An antibody Fv against an archaeal integrase core domain protein

Our target is an integrase core domain protein from Archaea. The site is mostly helical, with aromatic side chains set among charged ones, and takes in neighboring strand and loop residues.

Here is the target: MRQDNLLCLKKRFKPLTTDSNHGLPIYPNLLKNTKITGLNQVWASDITYIQLQHEHIYLAVILDLFSRKCIGWELGRNMGSHLVMNALDKALESRWSESTRGIIHHSDQGIQYVSHDYVDCLKQHEILISMSRKGNPYDNAFAESFIKTLKVEKVYLNEYETFEDAYKNIWRFIEKVYNKKRLHSALDYRSPEQFEVEIALNTVA

Here is the starting Fv: VH: QVQLQESGPGLVKPSETLSLTCSISGVSVSRNLNSWIRQSPGKGLEWIGYIFREDSTSYNPSLKSRLTISVDTSKNQFSLKITSVTAADTAVYYCASRRFLSGHDHVYWGQGTPVTVSS VL: EIVLTQSPATLSVSPGGRASLSCRASQSIEDFLSWYQQKPGQAPRLVIYGASDLATDISPRFSGSRSGTDFNLTISRMQSGDFAVYFCQQDYSSVYTFGQGTKLEIK

Predicted complex (target, then binder):
């Protein structure tokens, strides 16, 4: 297997995935007064790293907090704004047939989530911006729980050599295993996809 | 709407270089896994190779020494070159672009372009 | 190299009947197997991906299954548009391969 020509040597320590000391405007936490009663009410976002054989790569995720479904994600070699923008684009494509007005997008205060491009995109879709308090991981616990599940069930059990290898395996885990088959007690032992399908059928019926 | 279209000469002389281009509309070439596949007359499909996100390539080992796949992001195209062609390279050539979508795997195909290697 | 062996080479089925096509991998490829349909003069069309997942706009008369390294494509209630050549393909390795194909023809 060919190594990617973008491999770089990095020190063996955990990279920081959140930079909250950027000086850009931040947004209040809107979740304290929000009861989640349906799809597309609150989306939670987070970024993590994934260790390859010779480099770290980065995963951005967006979850619908009602169904626990991962509705957007992106894998990249850089933690630039494009990483989170691409994940957001995928979430918007996933929900293309529904209004985005009034959705609360919740994240930490990382520089990616306050970038002009990201904020402008959210505002164009009438999505409300919510952020965890600085240094308070409890406020974004659902996205962190998803990332922990992915790392324990897929990433730690496998050793990926290349970006393509990691990409196809993480895609398979998120789309075919987690969304389709992973049962959640909070969803009455249904998978995120089962739960969303049953909501749609019960609404029509 | 995503569309792929192969282009290039339909007739190539033996020992020369086969050169094809796939033009993509509706999606960025730089975001997808972009492949070349060929089919000799009356035969099955043969995978030639791919380029993923412009920086990762994989080639069919039987063709690797003669094979180059590359991307031109400014034109939203990717291309195939096979050097030192013989009659065995006569086939219909397809380009395909694989987009990893939420909930499903989707592959867009070109219509195919016939290439004949003949003197 | 991962070799995919399809059987039978040709399968004759009456309209309304049921077809079962086999693809065997030379090693474990997990669920990284797709099925493609190809009609004369056309590009292949994805039917099944991930061993058993139905592709977009494909009739649920098509189903895929896996037992170890053995994969099957089943088509129930055969219609005229289902008679074609079917190929399996693996993407487990970075070097992708196709099976040699099964021609499904009218009996």
């Amino acid at each position: 297997m060919r190594q990617d020509n973008l491999l770089c040597l990095k020190k063996r320590f955990k990279p920081l995935t959140t930079d909250s000391n950027h000086g850009l405007p931040i947004y209040p936490n809107l979740l304290k007064n929000t009861k989640i009663t349906g799809l597309n009410q609150v989306w939670a976002s987070d970024i993590t790293y994934i260790q390859l054989q010779h480099e770290h790569i980065y995963l951005a995720v967006i979850l619908d907090l009602f169904s626990r479904k991962c509705i957007g994600w992106e894998l990249g070699r850089n933690m630039g704004s494009h990483l989170v923008m691409n994940a957001l684009d995928k979430a918007l494509e996933s929900r293309w047939s529904e209004s985005t007005r009034g959705i609360i997008h919740h994240s930490d205060q990382g520089i990616q989530y306050v970038s002009h491009d990201y904020v402008d995109c959210l505002k164009q879709h009438e999505i409300l911006i919510s952020m965890s308090r600085k240094g308070n991981p409890y406020d974004n616990a659902f996205a962190e729980s998803f990332i922990k599940t992915l790392k324990v069930e897929k990433v730690y059990l496998n050793e990926y050599e290349t970006f393509e290898d990691a990409y196809k395996n993480i895609w398979r885990f998120i789309e075919k295993v987690y969304n389709k088959k992973r049962l959640h007690s909070a969803l009455d032992y249904r998978s995120p996809e089962q739960f969303e399908v049953e909501i749609a059928l019960n609404t029509v019926a | 709407q995503v569309q792929l279209q192969e282009s290039g000469p339909g007739l190539v002389k033996p020992s020369e270089t086969l050169s094809l281009t796939c033009s993509i509309s509706g999606v960025s070439v730089s975001r997808n896994l972009n492949s070349w596949i060929r089919q000799s007359p009356g035969k099955g499909l043969e995978w030639i190779g791919y380029i993923f996100r412009e920086d990762s390539t994989s080639y069919n080992p039987s063709l690797k020494s003669r094979l180059t796949i590359s991307v031109d992001t400014s034109k939203n195209q990717f291309s195939l070159k096979i050097t030192s062609v013989t009659a065995a390279d006569t086939a219909v050539y397809y380009c395909a672009s694989r987009r990893f979508l939420s909930g499903h795997d989707h592959v867009y195909w070109g219509q195919g372009t016939p290439v004949t290697v003949s003197s | 190299e991962i070799v995919l062996t399809q059987s039978p080479a040709t399968l004759s089925v009456s309209p309304g009947g049921r077809a079962s096509l086999s693809c065997r991998a030379s090693q474990s490829i997990e669920d990284f197997l797709s099925w493609y349909q190809q009609k004369p003069g056309q590009a292949p069309r994805l039917v099944i991906y991930g061993a058993s997942d139905l592709a977009t706009d494909i009739s649920p008369r098509f189903s895929g299954s896996r037992s170890g390294t053995d994969f099957n494509l089943t088509i129930s209630r055969m219609q005229s548009g289902d008679f074609a050549v079917y190929f399996c393909q693996q993407d487990y390795s970075s070097v992708y391969t196709f099976g040699q194909g099964t021609k499904l023809e009218i009996k």

Numbering is sequential along each chain. Binder residues are labeled heavy or light, and unlabeled ones belong to the target. Every structure and binding effect here is computed, not measured. Each trial is compared with the template, our best design so far.

We begin by making a change to the binder: heavy Asp55Glu + light Asp53Asn. The predicted outcome for binding is a steep decline. In the template, heavy Asp55 in CDR-H2 forms a salt bridge with Arg77, and light Asp53 in CDR-L2 pairs with Lys176 and Lys180. One replacement lengthens an acid and the other removes a charge, but the variant cannot be placed reliably, so we cannot say which matters.

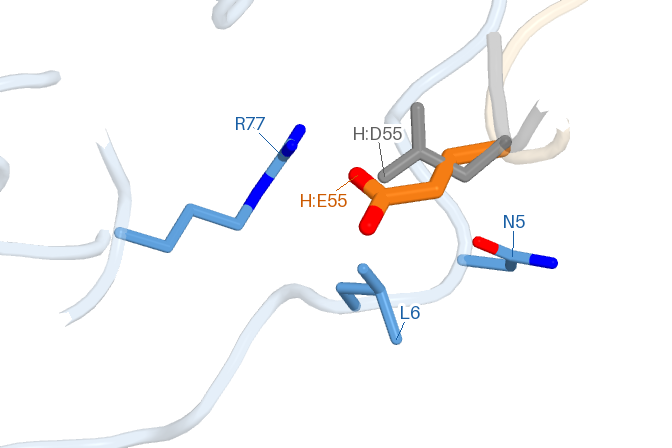
Heavy Asp55Glu, overlaid on the earlier pose near Arg77, with the old side chain gray, the new one orange and target residues blue. The close-ups each come from a single predicted structure, whose polar contacts are dashed; the description keeps to bonds found in a majority of the models.

Heavy Ser56Lys + heavy Phe100Met + light Ser93Thr is evaluated next, and the prediction is strongly unfavorable. The two serines only graze Arg77 and Lys168, respectively, while heavy Phe100 in CDR-H3 rests against Tyr167 and Trp171. Again no trustworthy pose emerges. Losing the ring could hurt, as could bringing a lysine near Arg77.

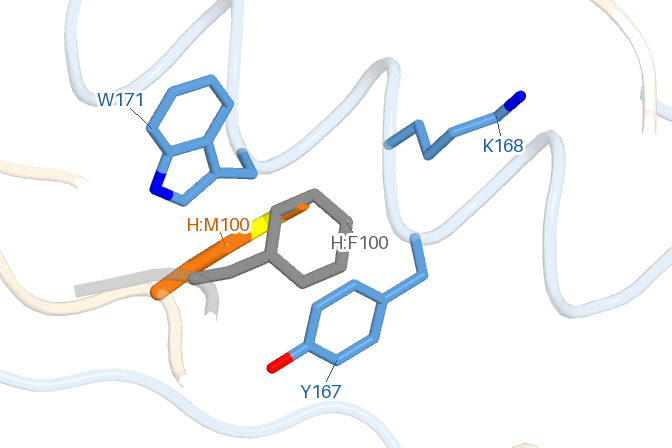
Heavy Phe100Met beside Tyr167, Lys168 and Trp171.

As a result of heavy Arg53Ser + light Tyr96Phe, much predicted affinity is lost. Heavy Arg53 pairs with Glu74, hydrogen-bonds to Tyr167 and the Leu75 backbone, and lies against Phe163 and Tyr167. Light Tyr96 hydrogen-bonds to Glu164. The new pose is uncertain, but serine presumably lacks the reach, and phenylalanine has no hydroxyl to offer.

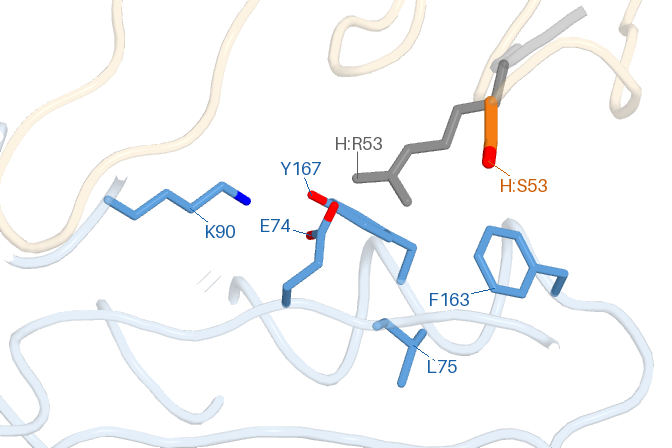
Heavy Arg53Ser with Glu74, Leu75, Phe163 and Tyr167.

The way I read the prediction, heavy Phe100Tyr + heavy Leu101Gly is a gain for binding. The tyrosine keeps the packing against Tyr167 and Trp171, extends it to Lys168, and adds a hydrogen bond to Glu164. Heavy 101 binds Trp171 through its backbone, which glycine does too. These gains apparently outweigh a lost bond from light Gly50 to Lys176, and both replacements enter the template.

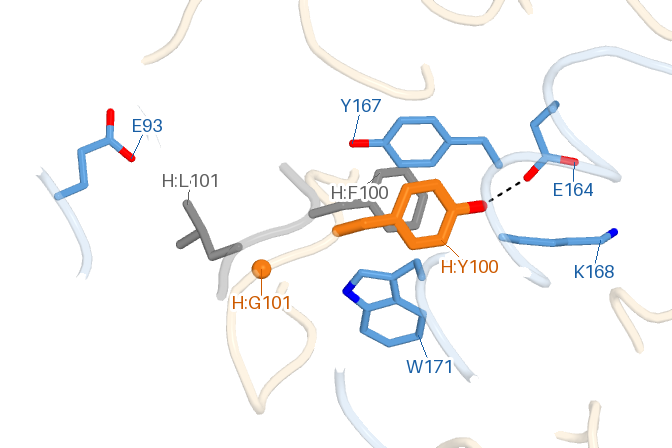
Heavy Phe100Tyr + heavy Leu101Gly near Glu164, Tyr167, Lys168 and Trp171.

Following heavy Arg53Tyr + heavy Gly103Glu, the modelled complex is about equally stable. Tyrosine trades the Glu74 salt bridge for a hydrogen bond, packs against Phe163 and Tyr167, and takes a positive charge away from Lys90. Heavy 103 loses its backbone bond to Glu175. I infer that heavy 53 needs size and a polar tip more than charge. The template stays.

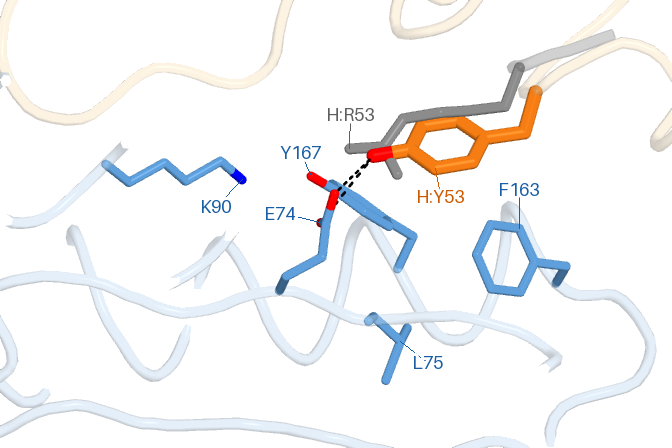
Heavy Arg53Tyr among Glu74, Lys90, Phe163 and Tyr167.

We now change the binder by heavy Gly103Ile + light Ser94Asp, and predicted binding declines. The isoleucine touches Glu93 instead of bonding to Glu175, and light 94 loses its hydrogen bond to Glu161, plausibly because two acids repel. New contacts elsewhere, including a salt bridge from heavy Arg31 to Asp89, evidently do not compensate.

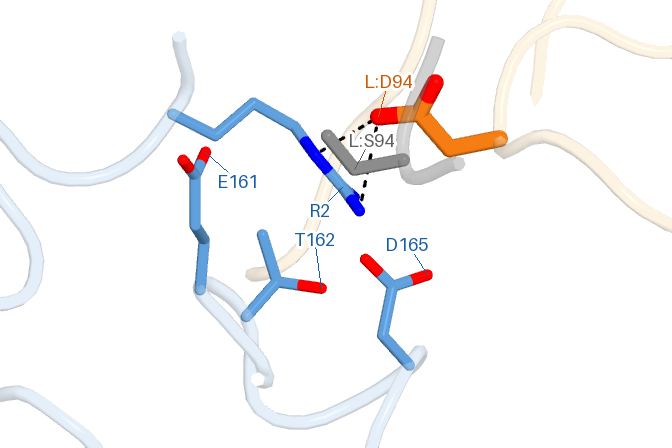
Light Ser94Asp near Glu161, Thr162 and Asp165.

For heavy Ser56Glu + heavy Arg99Ile + heavy His104Glu, the computed call is favorable. The serine bonded to the Glu164 backbone; glutamate keeps that bond, adds one to the Phe163 backbone, packs against Thr162 and Phe163, and pairs with Arg77. Heavy 99 gives up its salt bridge to Glu93, heavy 104 still only brushes Trp171, and heavy Arg31 gains a salt bridge to Glu74. Heavy Glu56 is the likeliest contributor, though it is not tested alone. All three are carried forward.

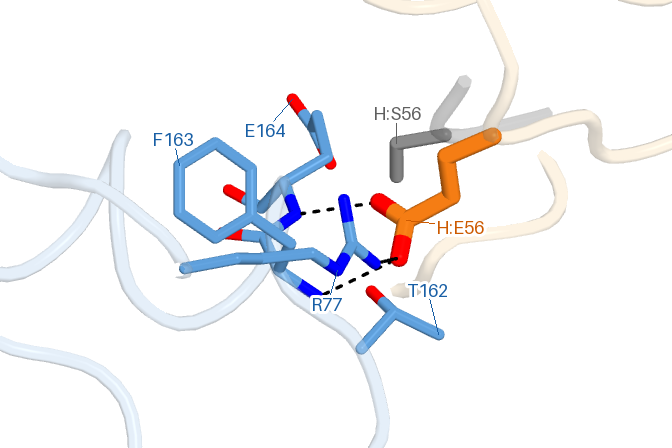
Heavy Ser56Glu with Arg77, Thr162, Phe163 and Glu164.

With heavy Asp105Leu + light Tyr92His, predicted affinity is gained. Heavy 105 lies against Trp171 before and after, and leucine probably suits that ring better than a charged group does. Light 92 keeps its backbone bond to Lys168. Heavy Tyr100 loses its bond to Glu164, so the contacts alone do not explain the gain. This becomes the template.

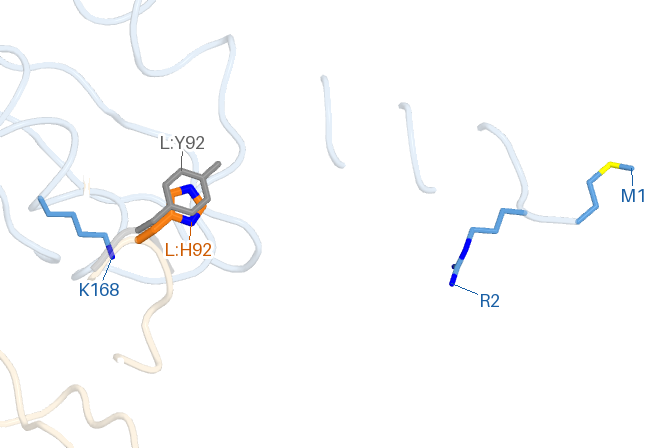
Light Tyr92His near Met1, Arg2 and Lys168.

As I see it, heavy Arg31Ser + heavy Phe52Ile + light His92Tyr is a predicted loss for binding. Heavy 31 lets go of Glu74, while light 92 still bonds to Lys168. Isoleucine at heavy 52 keeps Phe163 and Glu164 but misses Tyr167, and neighboring heavy Arg53 loses its bonds to Leu75 and Tyr167. The phenylalanine ring may help organize this corner.

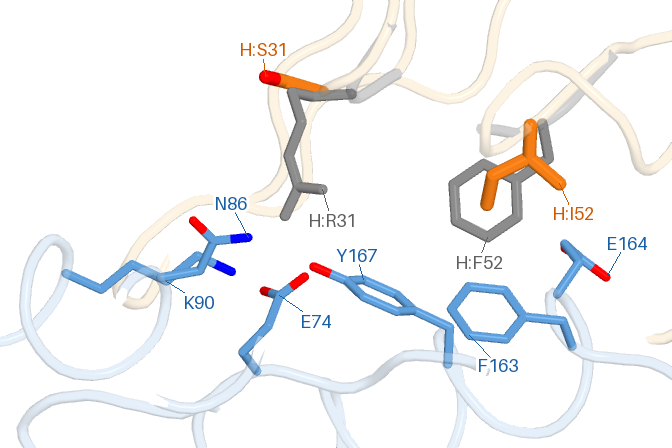
Heavy Phe52Ile + heavy Arg31Ser with Glu74, Phe163, Glu164 and Tyr167.

After heavy Arg31Phe + heavy Glu104Asp, the complex is predicted to be about as stable as before. Heavy 31 leaves Glu74 and merely grazes Asn86, and heavy 104 remains at the fringe of Trp171. Perhaps the arginine's attraction to Glu74 is offset by repulsion from Lys90. We keep the template.

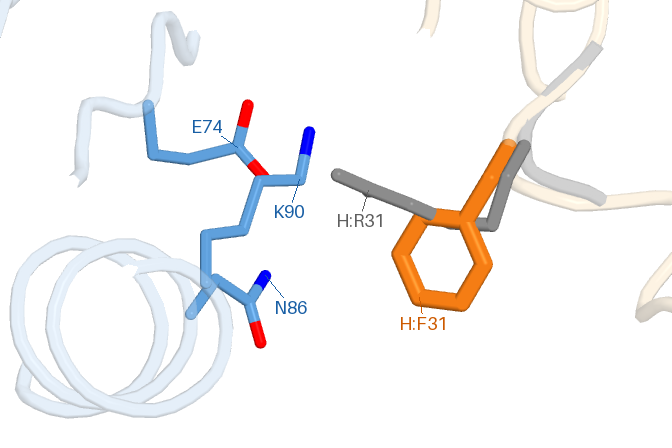
Heavy Arg31Phe near Glu74, Asn86 and Lys90.

Another change is heavy Asp55Tyr + heavy Glu56Arg, and the computed outcome is a decline. Both acids had paired with Arg77. Now the tyrosine leans on Phe163, while the arginine loses the backbone bonds to Phe163 and Glu164 and sits near Arg77. Attraction has turned into repulsion, a likely cause.

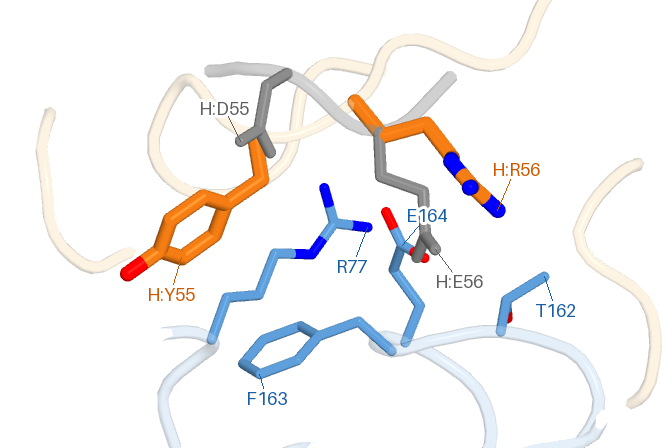
Heavy Glu56Arg + heavy Asp55Tyr facing Arg77, Phe163 and Glu164.

We evaluate heavy Arg31Lys + heavy Asp55Asn + heavy Glu56Gln, and the prediction is roughly neutral. The salt bridges these residues made to Glu74 and Arg77 all disappear. Yet glutamine hydrogen-bonds to Thr162 and the Glu164 backbone, and still packs against Phe163. So fit and hydrogen bonding can apparently stand in for charge here. The template is unchanged.

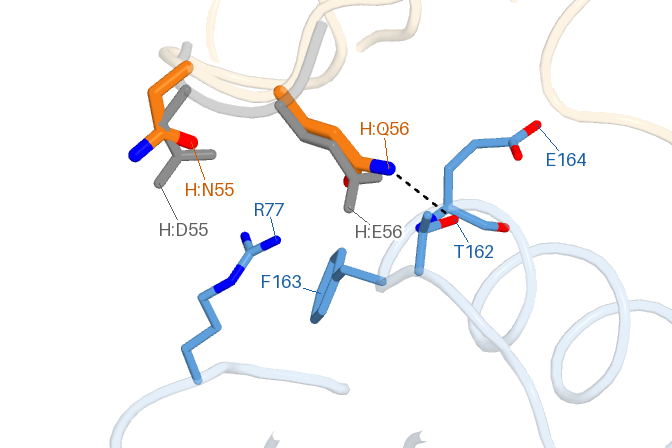
Heavy Glu56Gln + heavy Asp55Asn beside Arg77, Thr162, Phe163 and Glu164.

As a result of heavy Gly103Arg + light Ser93Glu, predicted affinity is neither clearly gained nor lost. Heavy 103 keeps its backbone bond to Lys176 but drops the one to Glu175. Light 93, formerly just grazing Lys168, makes a backbone bond with it as light His92 loses its own. This looks like an even exchange, and the template stands.

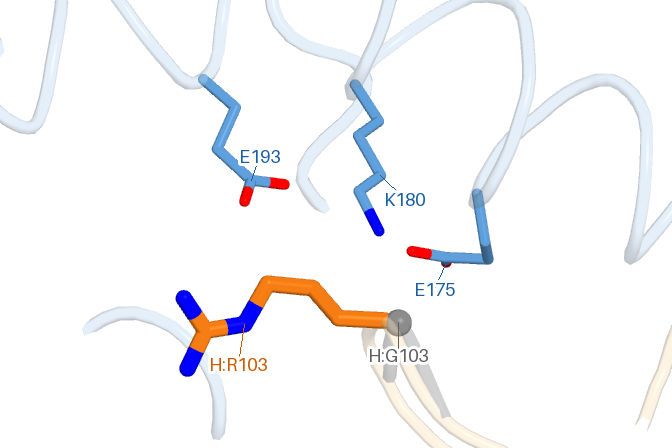
Heavy Gly103Arg near Glu175, Lys180 and Glu193.

To my eye, heavy Tyr50Ile + heavy Ser102Arg + light Tyr49Arg is a loss for modelled binding. Heavy 50 still touches Glu164 but no longer hydrogen-bonds to it, and light 49, in the framework, loses its bond to Lys176. Heavy 102 shifts from the edge of Glu175 to the target's Ser94. Light Ser94 gains bonds to Thr162 and Glu164, but I suspect the missing tyrosines matter more.

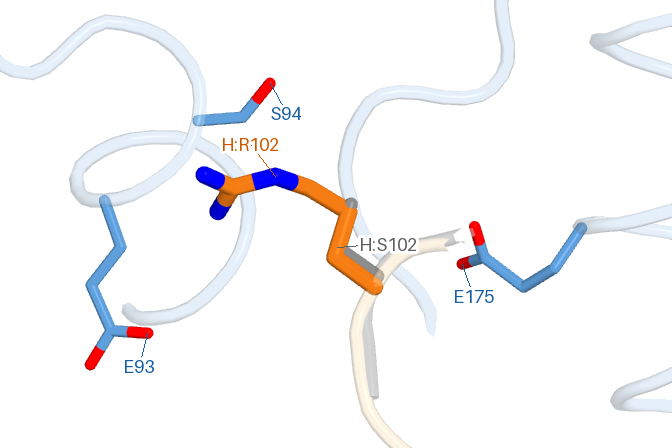
Heavy Ser102Arg with the target's Glu93, Ser94 and Glu175.

Following heavy Leu105Ile + light Glu30Tyr, predicted stability is about the same. Isoleucine covers Trp171 as leucine did, and light 30 swaps glancing contacts with Asn158 and Asn169 for one with Arg2. Neither is kept.

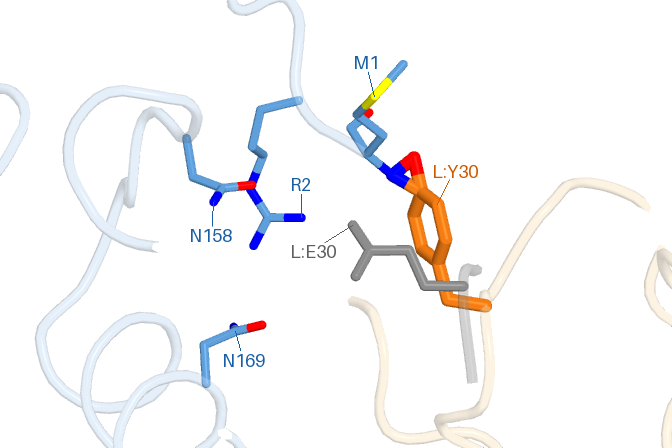
Light Glu30Tyr near Arg2, Asn158 and Asn169.

The best design overall therefore carries heavy Ser56Glu + Arg99Ile + Phe100Tyr + Leu101Gly + His104Glu + Asp105Leu, together with light Tyr92His. It is predicted to bind far better than the start, with a confidently modelled interface.

Here is its sequence: VH: QVQLQESGPGLVKPSETLSLTCSISGVSVSRNLNSWIRQSPGKGLEWIGYIFREDETSYNPSLKSRLTISVDTSKNQFSLKITSVTAADTAVYYCASRIYGSGELHVYWGQGTPVTVSS VL: EIVLTQSPATLSVSPGGRASLSCRASQSIEDFLSWYQQKPGQAPRLVIYGASDLATDISPRFSGSRSGTDFNLTISRMQSGDFAVYFCQQDHSSVYTFGQGTKLEIK

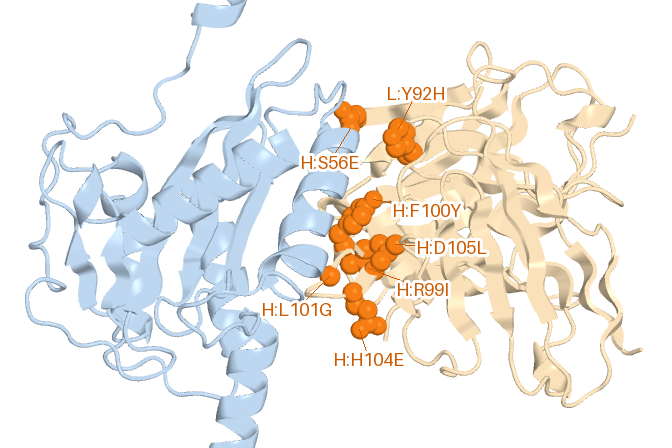
The final complex, target pale blue and binder pale orange, with side chains that differ from the start as orange spheres.

So what does this target want? Replacements always came in groups, so single positions remain inferences. The predictions favor covering Phe163, Tyr167 and Trp171 with rings at heavy 52 and 100 and a branched hydrophobic side chain at heavy 105. They favor a large, polar-tipped residue at heavy 53, and acids or matching amides at heavy 55 and 56 near Arg77. They also favor keeping heavy Tyr50 and light Tyr96 for Glu164, and light Tyr49 and Asp53 for Lys176. Heavy 101 and light 92 bond through their backbones, while heavy 31, heavy 104 and light 30 appear tolerant. The predictions argue against a positive charge at heavy 56, an acid at light 94, a small residue at heavy 53, and stripping away the rings and hydroxyls that meet the central helix.